# Antibody replacements against a cellobiose-specific PTS IIA component

The target was the cellobiose-specific IIA component of a bacterial phosphotransferase system (PTS): MEEENYTVAFQLITSAGTARSSALMAIEAAREFDFVGAENNMKEASEAICEAHRIQTEMLQQEAAGKPIVLNIILVHAQDHLTMAIETTKNAEEFIHIYKMLKKVTDKLGIENIVED

The starting binder was an antibody Fv: VH: DVQLQESGPSLVKPSQTLSLTCSVTGDSDTFGFWSWIRKFPGNRLEYMGYVFNPYYGYYNPSLKSRISITRDTSKNQYYLDLNSVTTEDTATYYCANWGFDYWGQGTLVTVSA VL: DIVLTQSPATLSVTPGNSVSLSCRASQSVSSHLHWYQQKSHESPRLLIKAASVLESGIPSRFSGSGSGTDFTLSINSVETEDFGMYFCQQDYSKLPTFGGGTKLEIK

Modelled complex:
């Protein structure tokens, strides 16, 4: 019972982490003007956020059951991860827009890629 | 402290497109899953779909060929377009947030000739 | 689609008495079942989330129970402000669905 509660909280953290990682990978893809890759990573990030929401609903039942204080701290931490993942995905959307605009500019100027190592 | 307000026409002719706007105000996170729900005469509620971002959303399969839900985050506005309406689309239309703890006041749309 | 069947369709009660409203799902929704109140000319109001978690600001006379396919909303000592429609809603599947509602009215 206690192990199941910790498992649900860690599943939420993992799903939120997947969403954040995918959002960051979308930015990386867009930086290289790989907008198909960026789009696919944004879809994966969005799916992981949706999954985290489903997991969060399961956790609400555990909170109502009067869970231990340690588990409540882990649940608060899990919520923070979900918030960070949502915000990272929002920022990735803006970065993709910026890189698409940059691609149009570099195409018009005949420059292939202005971001150098 | 989020407020949602639906706007759009109250009367639409059959075969036309129903277009509604949800305006979101308050000191809320403007990022999230935003849904459209409708309530038919006789109190039946139907979930229509949501938009999360330009890459991800979901539509009720029964409406999939006719529905579009989009957003403009710079205006904090969310849009419903329902094509080829019939009198069976007469309903009160609501927008709501993730978790359905914030609802708009609803707007009645009548479809008639 | 997951069909939610609410019973009774109408429930008449004298204020001060307690009532229970039933919601049955056509297949398991685990704890992904939520309860809403809708009064005349108002928007739906979330009462109970995840089968049993009372929403902030909702009076403690409301409670929810159940898991899987059978769910109950209980109102202990009904007050005059409680009359109206009550809906259950599931979001276990990708397509959320609502029950047909129970009308709570004064006896």
């Amino acid at each position: 019972m206690e192990e199941e509660n910790y498992t649900v909280a860690f599943q939420l953290i993992t799903s939120a982490g997947t969403a954040r990682s995918s959002a960051l990978m979308a930015i990386e893809a867009a930086r290289e003007f790989d907008f198909v890759g960026a789009e696919n990573n944004m879809k994966e990030a969005s799916e992981a956020i949706c999954e985290a929401h489903r997991i969060q609903t399961e956790m609400l039942q555990q909170e109502a059951a009067g869970k231990p204080i340690v588990l409540n701290i882990i649940l608060v931490h899990a919520q923070d991860h979900l918030t960070m993942a949502i915000e990272t995905t929002k920022n990735a959307e803006e970065f993709i827009h910026i890189y698409k605009m940059l691609k149009k500019v570099t195409d018009k100027l005949g420059i292939e890629n202005i971001v150098e190592d | 402290d989020v407020q949602l307000q639906e706007s759009g026409p109250s009367l639409v002719k059959p075969s036309q497109t129903l277009s509604l706007t949800c305006s979101v105000t308050g000191d809320s996170d403007t990022f999230g899953f935003w849904s459209w729900i409708r309530k038919f005469p006789g109190n039946r509620l139907e979930y229509m779909g949501y938009v999360f971002n330009p890459y991800y959303g979901y539509y009720n399969p029964s409406l999939k060929s006719r529905i579009s839900i989009t957003r403009d985050t710079s205006k904090n506005q969310y849009y419903l377009d329902l094509n080829s309406v019939t009198t069976e689309d007469t309903a009160t239309y609501y927008c709501a947030n993730w978790g359905f703890d914030y609802w708009g006041q609803g707007t009645l749309v009548t479809v008639s000739a | 689609d997951i069909v939610l069947t609410q019973s009774p369709a109408t429930l008449s009660v004298t204020p001060g008495n307690s009532v229970s409203l039933s919601c049955r799902a056509s297949q398991s929704v685990s704890s992904h079942l939520h309860w809403y109140q809708q009064k005349s000319h108002e928007s739906p109001r979330l009462l109970i989330k995840a089968a049993s978690v009372l929403e902030s600001g909702i009076p403690s006379r409301f409670s929810g129970s159940g898991s899987g396919t059978d769910f109950t909303l209980s109102i202990n000592s009904v007050e005059t402000e409680d009359f109206g429609m009550y809906f259950c809603q599931q979001d276990y599947s990708k397509l959320p669905t609502f029950g047909g509602g129970t009308k709570l009215e004064i006896k």

Numbering runs sequentially along each chain. The site was largely helical. Heavy-chain CDR-H2 covered a stretch from target E39 to C50 and reached E93, CDR-H3 met target H53, and the light chain lay along target R54 to A64. All structures and outcomes were computed from predicted interfaces, not measured.

## Round 1: heavy-chain F52I/Y56Q, light-chain A50V

In the starting design, the first lead, heavy-chain F52 packed against target S46 and I49, and Y56 against target S46, E47 and C50. Light-chain A50 grazed target T57, L60 and Q61. Predicted binding was greatly reduced, and no reliable pose emerged. Removing two aromatic rings may have stripped away too much packing surface.

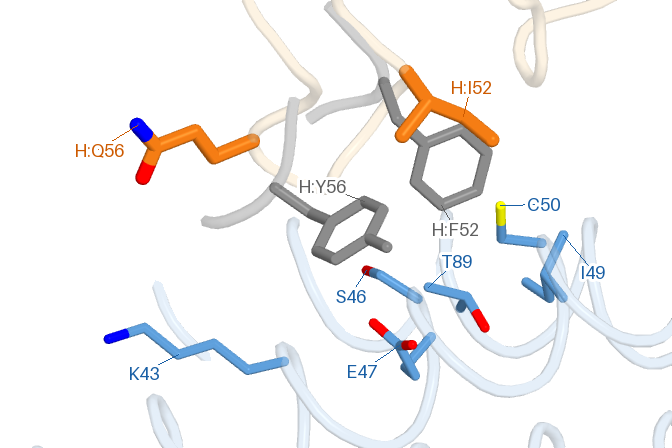
Heavy-chain F52I/Y56Q laid onto the lead's pose near target S46, I49 and C50, with old side chains gray, new ones orange and target residues blue. Each close-up shows one of several predicted models, with close polar atoms joined by dashes; the text counts only contacts that most of the models share.

## Round 2: heavy-chain P54A/Y56R

P54 rested on target E93, and Y56 covered target S46, E47 and C50. The pair was far inferior by the score and could not be placed confidently. Arginine might have paired with target E47, but a flexible, charged chain is probably a poor substitute for a flat ring.

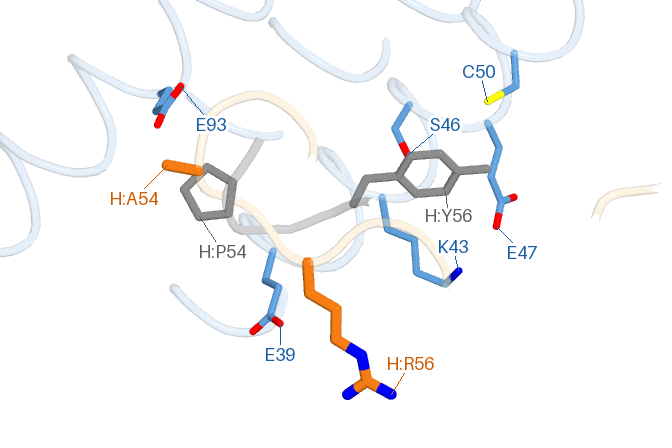
Heavy-chain P54A/Y56R with target S46, E47, C50 and E93.

## Round 3: light-chain A50L/D91I/K94I

A50 lightly touched target T57, L60 and Q61, while D91 and K94 had no steady contacts. The modelled interaction became much weaker, with no dependable pose. Leucine may have crowded the helix, although the contacts do not settle the cause.

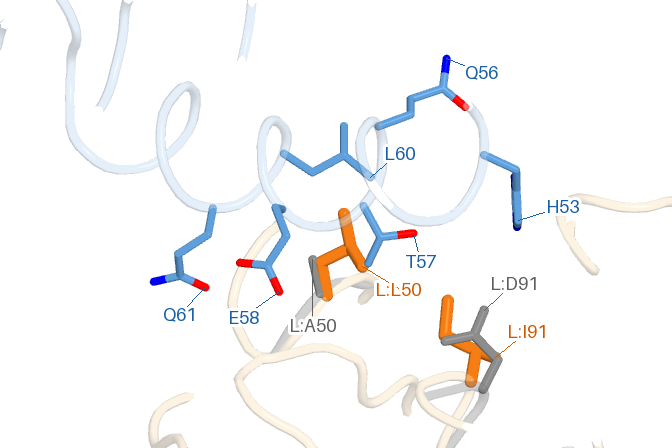
Light-chain A50L/D91I overlaid on the lead's pose beside target T57, L60 and Q61.

## Round 4: light-chain H32F/S52K/K94R

H32 packed against target R54 and T57, S52 skimmed target Q61 and A64, and K94 made no lasting contact. The predicted effect was negative. F32 only brushed target E58, and neither new basic residue found a partner. Light-chain S31 also lost target Q61, and V53 lost target L60, suggesting that this edge had loosened.

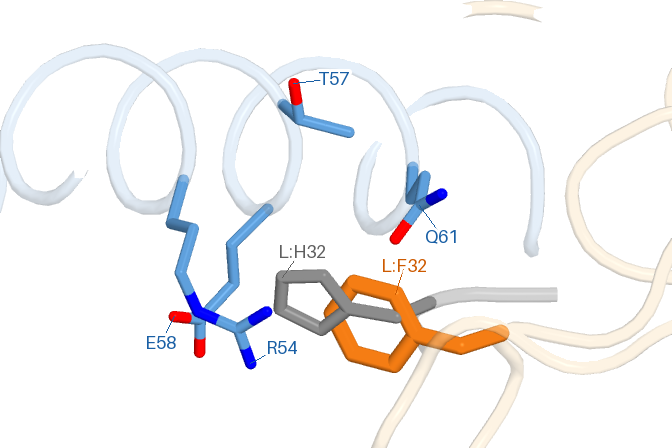
Light-chain H32F among target R54, T57, E58 and Q61.

## Round 5: heavy-chain Y55R/Y56I

Y55 lay against target E39, M42 and I96, and Y56 against target S46, E47 and C50. Predicted binding fell sharply, leaving the pose uncertain. The adjacent rings had formed a broad surface that arginine and isoleucine presumably could not reproduce.

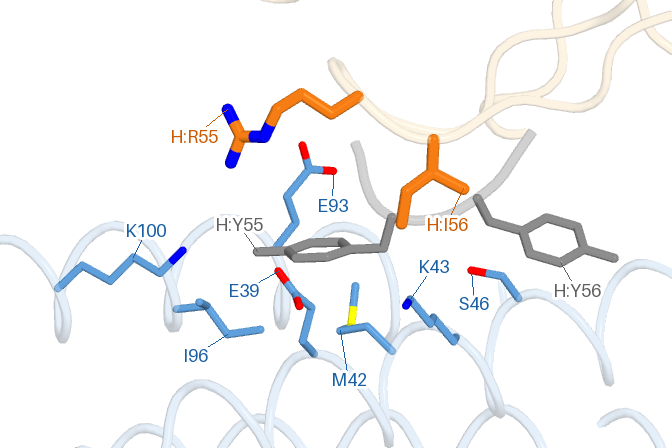
Heavy-chain Y55R/Y56I on the lead's pose near target E39, M42 and S46.

## Round 6: heavy-chain P54G, light-chain S31E/H34F

Heavy-chain P54 touched target E93, light-chain S31 met target Q61, and light-chain H34 grazed target T57. This variant scored far below the current lead and had no trustworthy pose. Glycine may have made CDR-H2 too flexible, or the new glutamate may have been repelled by target E58.

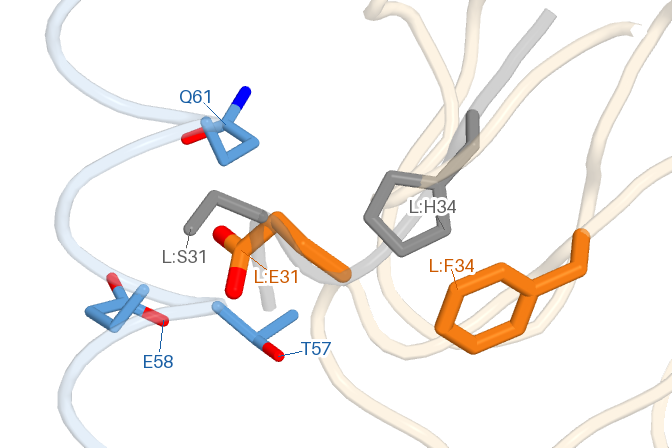
Light-chain S31E/H34F with target T57, E58 and Q61.

## Round 7: heavy-chain W98E, light-chain S30E/S31V

Heavy-chain W98 packed on target H53 and hydrogen-bonded to it. Light-chain S30 brushed target E58, and S31 contacted target Q61. Predicted binding improved, making this the current lead.

Heavy-chain E98 kept both interactions with target H53, while the new light-chain residues had no steady partners. The pose shifted: heavy-chain F33 moved from target I49 to H53, heavy-chain F52 gained target C50, and light-chain H32 traded packing on target R54 and T57 for a hydrogen bond to Q61. A smaller polar partner for the histidine may have allowed this reseating, but no replacement was tested alone.

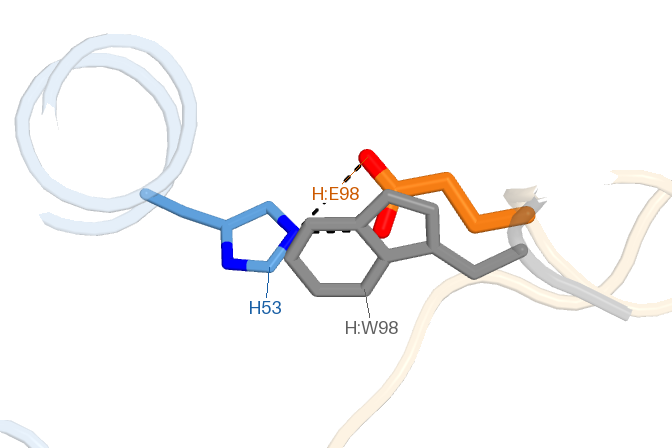
Heavy-chain W98E at target H53, with the old binder laid onto the new pose.

## Round 8: heavy-chain F31T/Y50W/Y56L

F31 packed against target I49, H53 and I86, Y50 just reached target C50, and Y56 covered target S46, E47 and C50. The predicted effect was strongly negative, without a reliable pose. Two packing rings were gone, and the bulkier tryptophan apparently could not compensate.

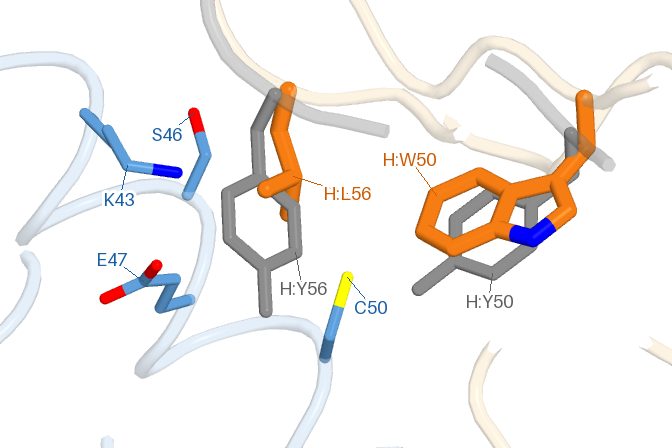
Heavy-chain Y50W/Y56L near target S46, E47 and C50.

## Round 9: heavy-chain F52I/Y56K, light-chain H34P

Heavy-chain F52 and Y56 shared target S46 and C50, also touching target I49 and E47, respectively. Light-chain H34 skimmed target Q61. The modelled interaction weakened greatly, and placement was uncertain. Besides the loss of aromatic surface, proline may have distorted the light-chain backbone.

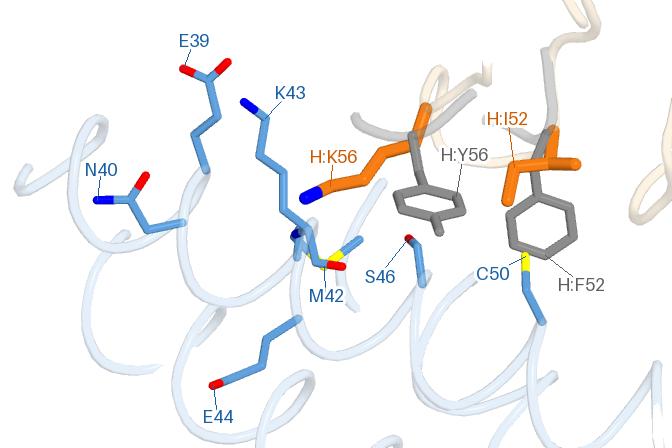
Heavy-chain F52I/Y56K superposed on the lead's pose near target K43, S46 and C50.

## Round 10: heavy-chain Y50F/Y55R/Y56H

Y50 grazed target C50, Y55 contacted target E39, M42 and E93, and Y56 spanned target S46, E47 and C50. By the score, the variant was far inferior, and its pose was unresolved. Histidine retained a ring, but perhaps one too small and polar, especially with the neighbouring tyrosine gone.

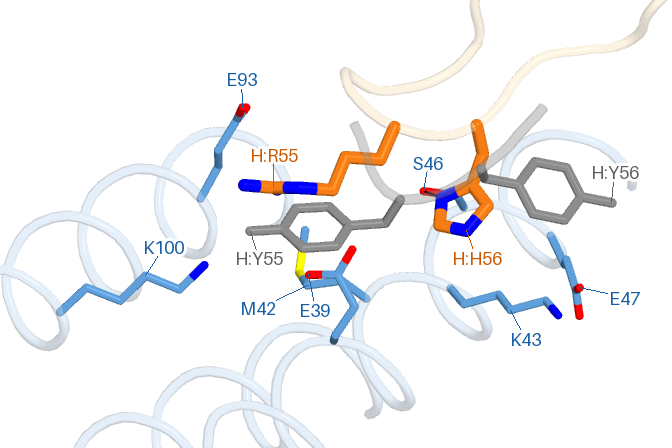
Heavy-chain Y55R/Y56H with target E39, M42, S46 and E93.

## Round 11: heavy-chain P54L/Y55N/Y56R

P54 and Y55 both touched target E93, with Y55 extending to target E39 and M42, and Y56 lay on target S46, E47 and C50. Predicted binding dropped steeply, with no credible pose. Changing three consecutive residues probably altered both the shape and the surface of the loop.

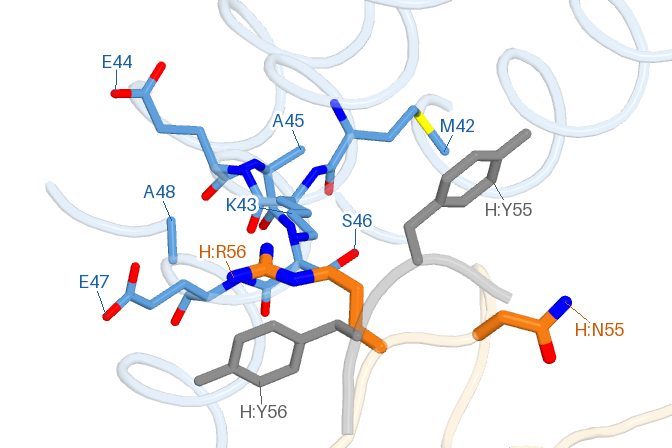
Heavy-chain Y55N/Y56R laid onto the lead's pose along target M42, S46 and E47.

## Round 12: heavy-chain N53Q/Y55V/Y56H

N53 hydrogen-bonded to target S46, while the two tyrosines covered target E39, M42, S46, E47, C50 and E93. A large negative effect was predicted, and no pose was convincing. Glutamine's extra methylene may have misplaced the amide, on top of the lost tyrosine packing.

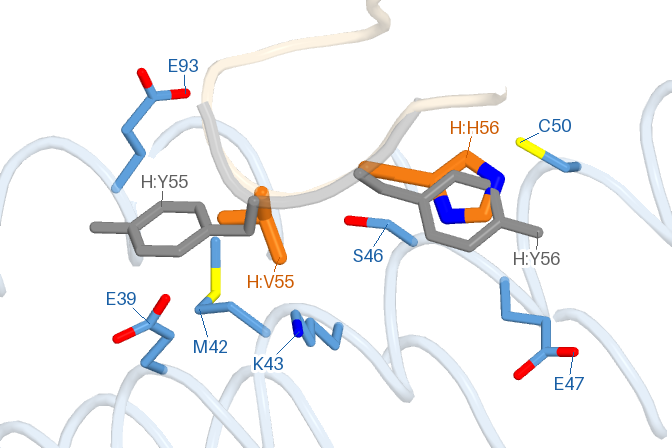
Heavy-chain Y55V/Y56H on the lead's pose beside target M42, S46 and C50.

## Round 13: heavy-chain P54W/Y56T/E98D

P54 met target E93, Y56 covered target S46, E47 and C50, and E98 hydrogen-bonded to target H53. The modelled interaction was far weaker and the pose unreliable. Threonine offered little surface, tryptophan may have been too large, and aspartate may have fallen short of the histidine.

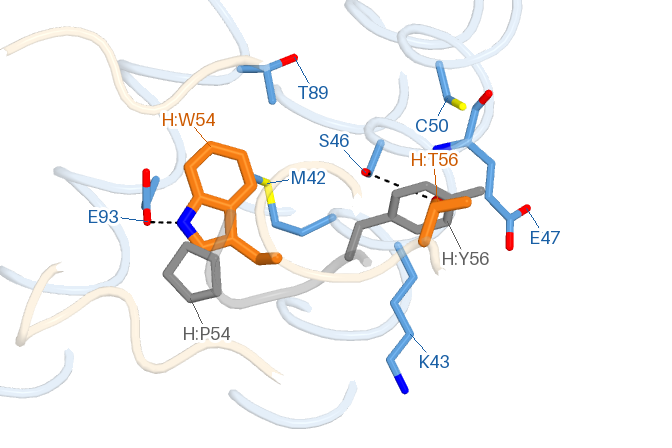
Heavy-chain P54W/Y56T with target S46, C50 and E93.

## Round 14: heavy-chain P54K, light-chain P96V

Heavy-chain P54 packed on target E93, whereas light-chain P96 had no steady contact. The variant was superior by the score and became the current lead.

K54 kept the packing and added a salt bridge to target E93, while V96 still had no steady partner. Heavy-chain Y50 gained packing on target C50, and heavy-chain F52 lost target S46. The charge pair was the likeliest cause, since lysine offers both a hydrocarbon stem and a positive tip, though V96 could have contributed indirectly.

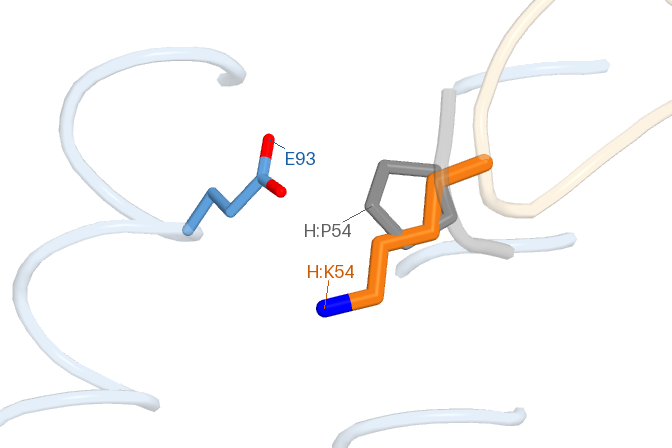
Heavy-chain P54K beside target E93.

## Round 15: heavy-chain G32R/F33P, light-chain H32M

Heavy-chain G32 grazed target H53, and F33 by now had no steady contact. Light-chain H32 packed on target E58 and hydrogen-bonded to target E58 and Q61. The modelled interaction grew stronger, and all three replacements entered the current lead.

Heavy-chain R32 and P33 only brushed target H53, and light-chain M32 kept the packing on target E58 without the hydrogen bonds. Heavy-chain F31 left target H53 and gained T89 and K90, while heavy-chain F52 picked up target H53. Light-chain V53 lost target A65. The new residues' own contacts did not explain the gain; a reshaped CDR-H1 may have seated the existing rings better.

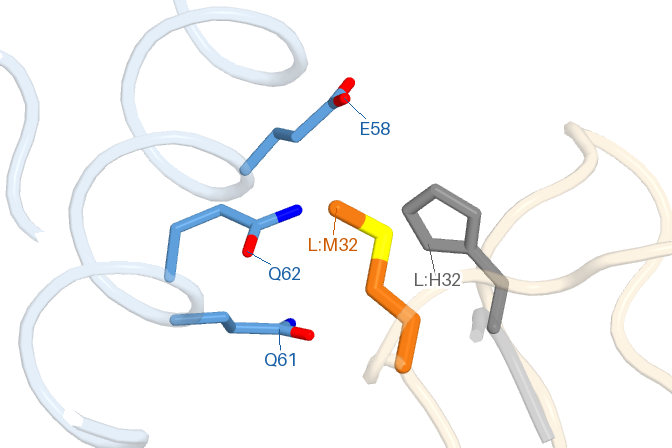
Light-chain H32M near target E58, Q61 and Q62.

## Round 16: heavy-chain P33S/Y56L

P33 skimmed target H53, and Y56 packed against target S46, E47 and C50. Predicted binding was much reduced. S33 had no steady contact, and L56 kept target S46 and E47 but missed C50. Heavy-chain Y50 also lost target C50, and heavy-chain E98 let go of target H53. These losses seemingly outweighed a new backbone hydrogen bond from heavy-chain F31 to target H53 and renewed packing of heavy-chain F52 on target S46.

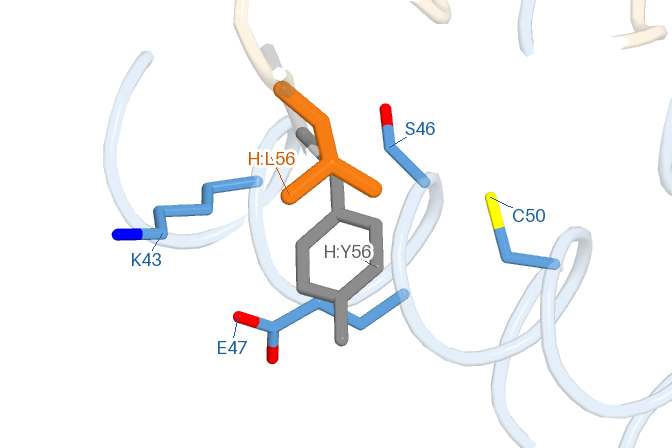
Heavy-chain Y56L with target S46, E47 and C50.

## Round 17: heavy-chain P33K/Y55F/Y56W

P33 brushed target H53, Y55 covered target E39, M42, K43 and E93, and Y56 lay over target S46, E47 and C50. The predicted effect was heavily negative, with no secure pose. Aromaticity was preserved, so ring shape or the tyrosine hydroxyls may have mattered, unless lysine disrupted CDR-H1.

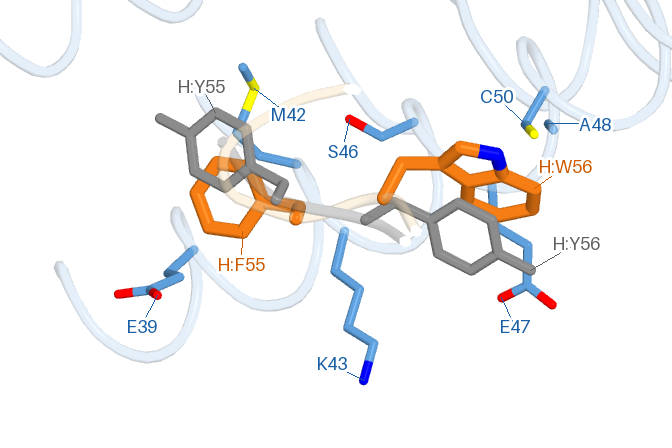
Heavy-chain Y55F/Y56W overlaid on the lead's pose near target M42, K43, S46 and C50.

## Round 18: heavy-chain F31L/F52L, light-chain V31R

Heavy-chain F31 packed on target I49, T89 and K90, and F52 on target I49, C50 and H53. Light-chain V31 now rested on target Q62 and A65. The modelled interaction became much weaker.

Heavy-chain L31 touched target I86 and K90, and L52 touched target S46 and C50, so neither covered target I49. Light-chain R31 found no partner. Heavy-chain E98 lost target H53, light-chain E30 lost a hydrogen bond to target Q62, and heavy-chain K54 approached the like-charged target K100. The smaller leucines probably let the interface slip.

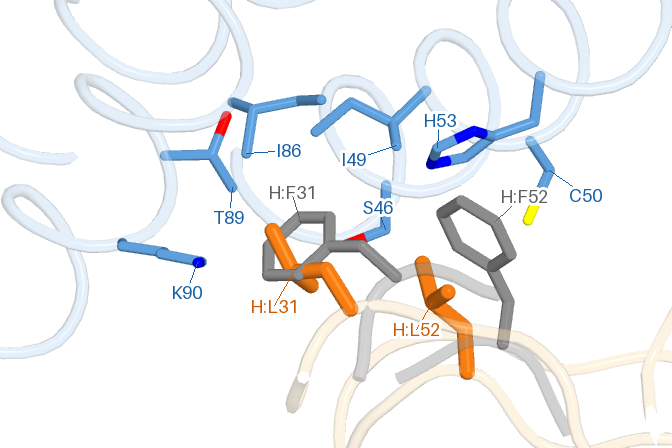
Heavy-chain F31L/F52L around target I49, C50, H53 and K90.

## The final design

The best design came from round 15 and carried heavy-chain G32R/F33P/P54K/W98E and light-chain S30E/S31V/H32M/P96V. It was far superior to the start by the score, with a confidently predicted interface.

Its sequence was: VH: DVQLQESGPSLVKPSQTLSLTCSVTGDSDTFRPWSWIRKFPGNRLEYMGYVFNKYYGYYNPSLKSRISITRDTSKNQYYLDLNSVTTEDTATYYCANEGFDYWGQGTLVTVSA VL: DIVLTQSPATLSVTPGNSVSLSCRASQSVEVMLHWYQQKSHESPRLLIKAASVLESGIPSRFSGSGSGTDFTLSINSVETEDFGMYFCQQDYSKLVTFGGGTKLEIK

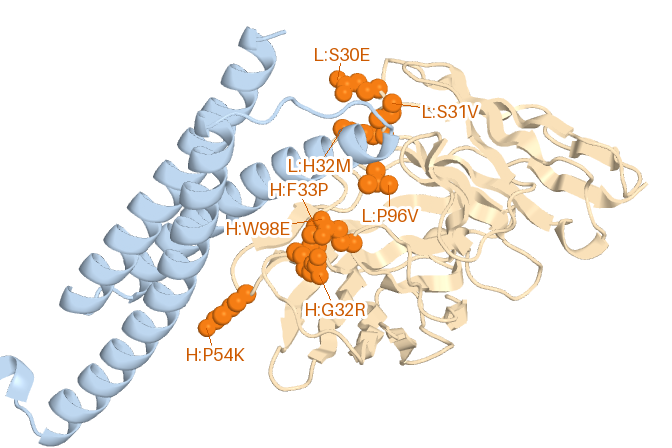
The final complex, with the target pale blue, the binder pale orange and side chains differing from the start as orange spheres.

## What this target wants from a binder

The predictions favored an aromatic heavy-chain core: Y56 over target S46, E47 and C50, Y55 over target E39, M42, K43 and E93, F31 and F52 around target I49, and Y50 against target C50. Every variant that replaced Y56 scored far lower, although each carried other replacements too.

Around that core, they favored matched polar partners: heavy-chain N53 for target S46, lysine at heavy-chain 54 for target E93, and glutamate at heavy-chain 98 for target H53. On the light chain, M32, V31, A50 and V53 supplied nonpolar packing along target E58 to A65. Light-chain D91 and E30 hydrogen-bonded to target Q61 and Q62, respectively, though E30 sat close to the like-charged target E58.

The predictions argued against replacing the core rings, even with other aromatics at heavy-chain 55 and 56, and gave no support to enlarging light-chain A50. Adding charge was most convincing where, as at heavy-chain 54, it preserved existing packing.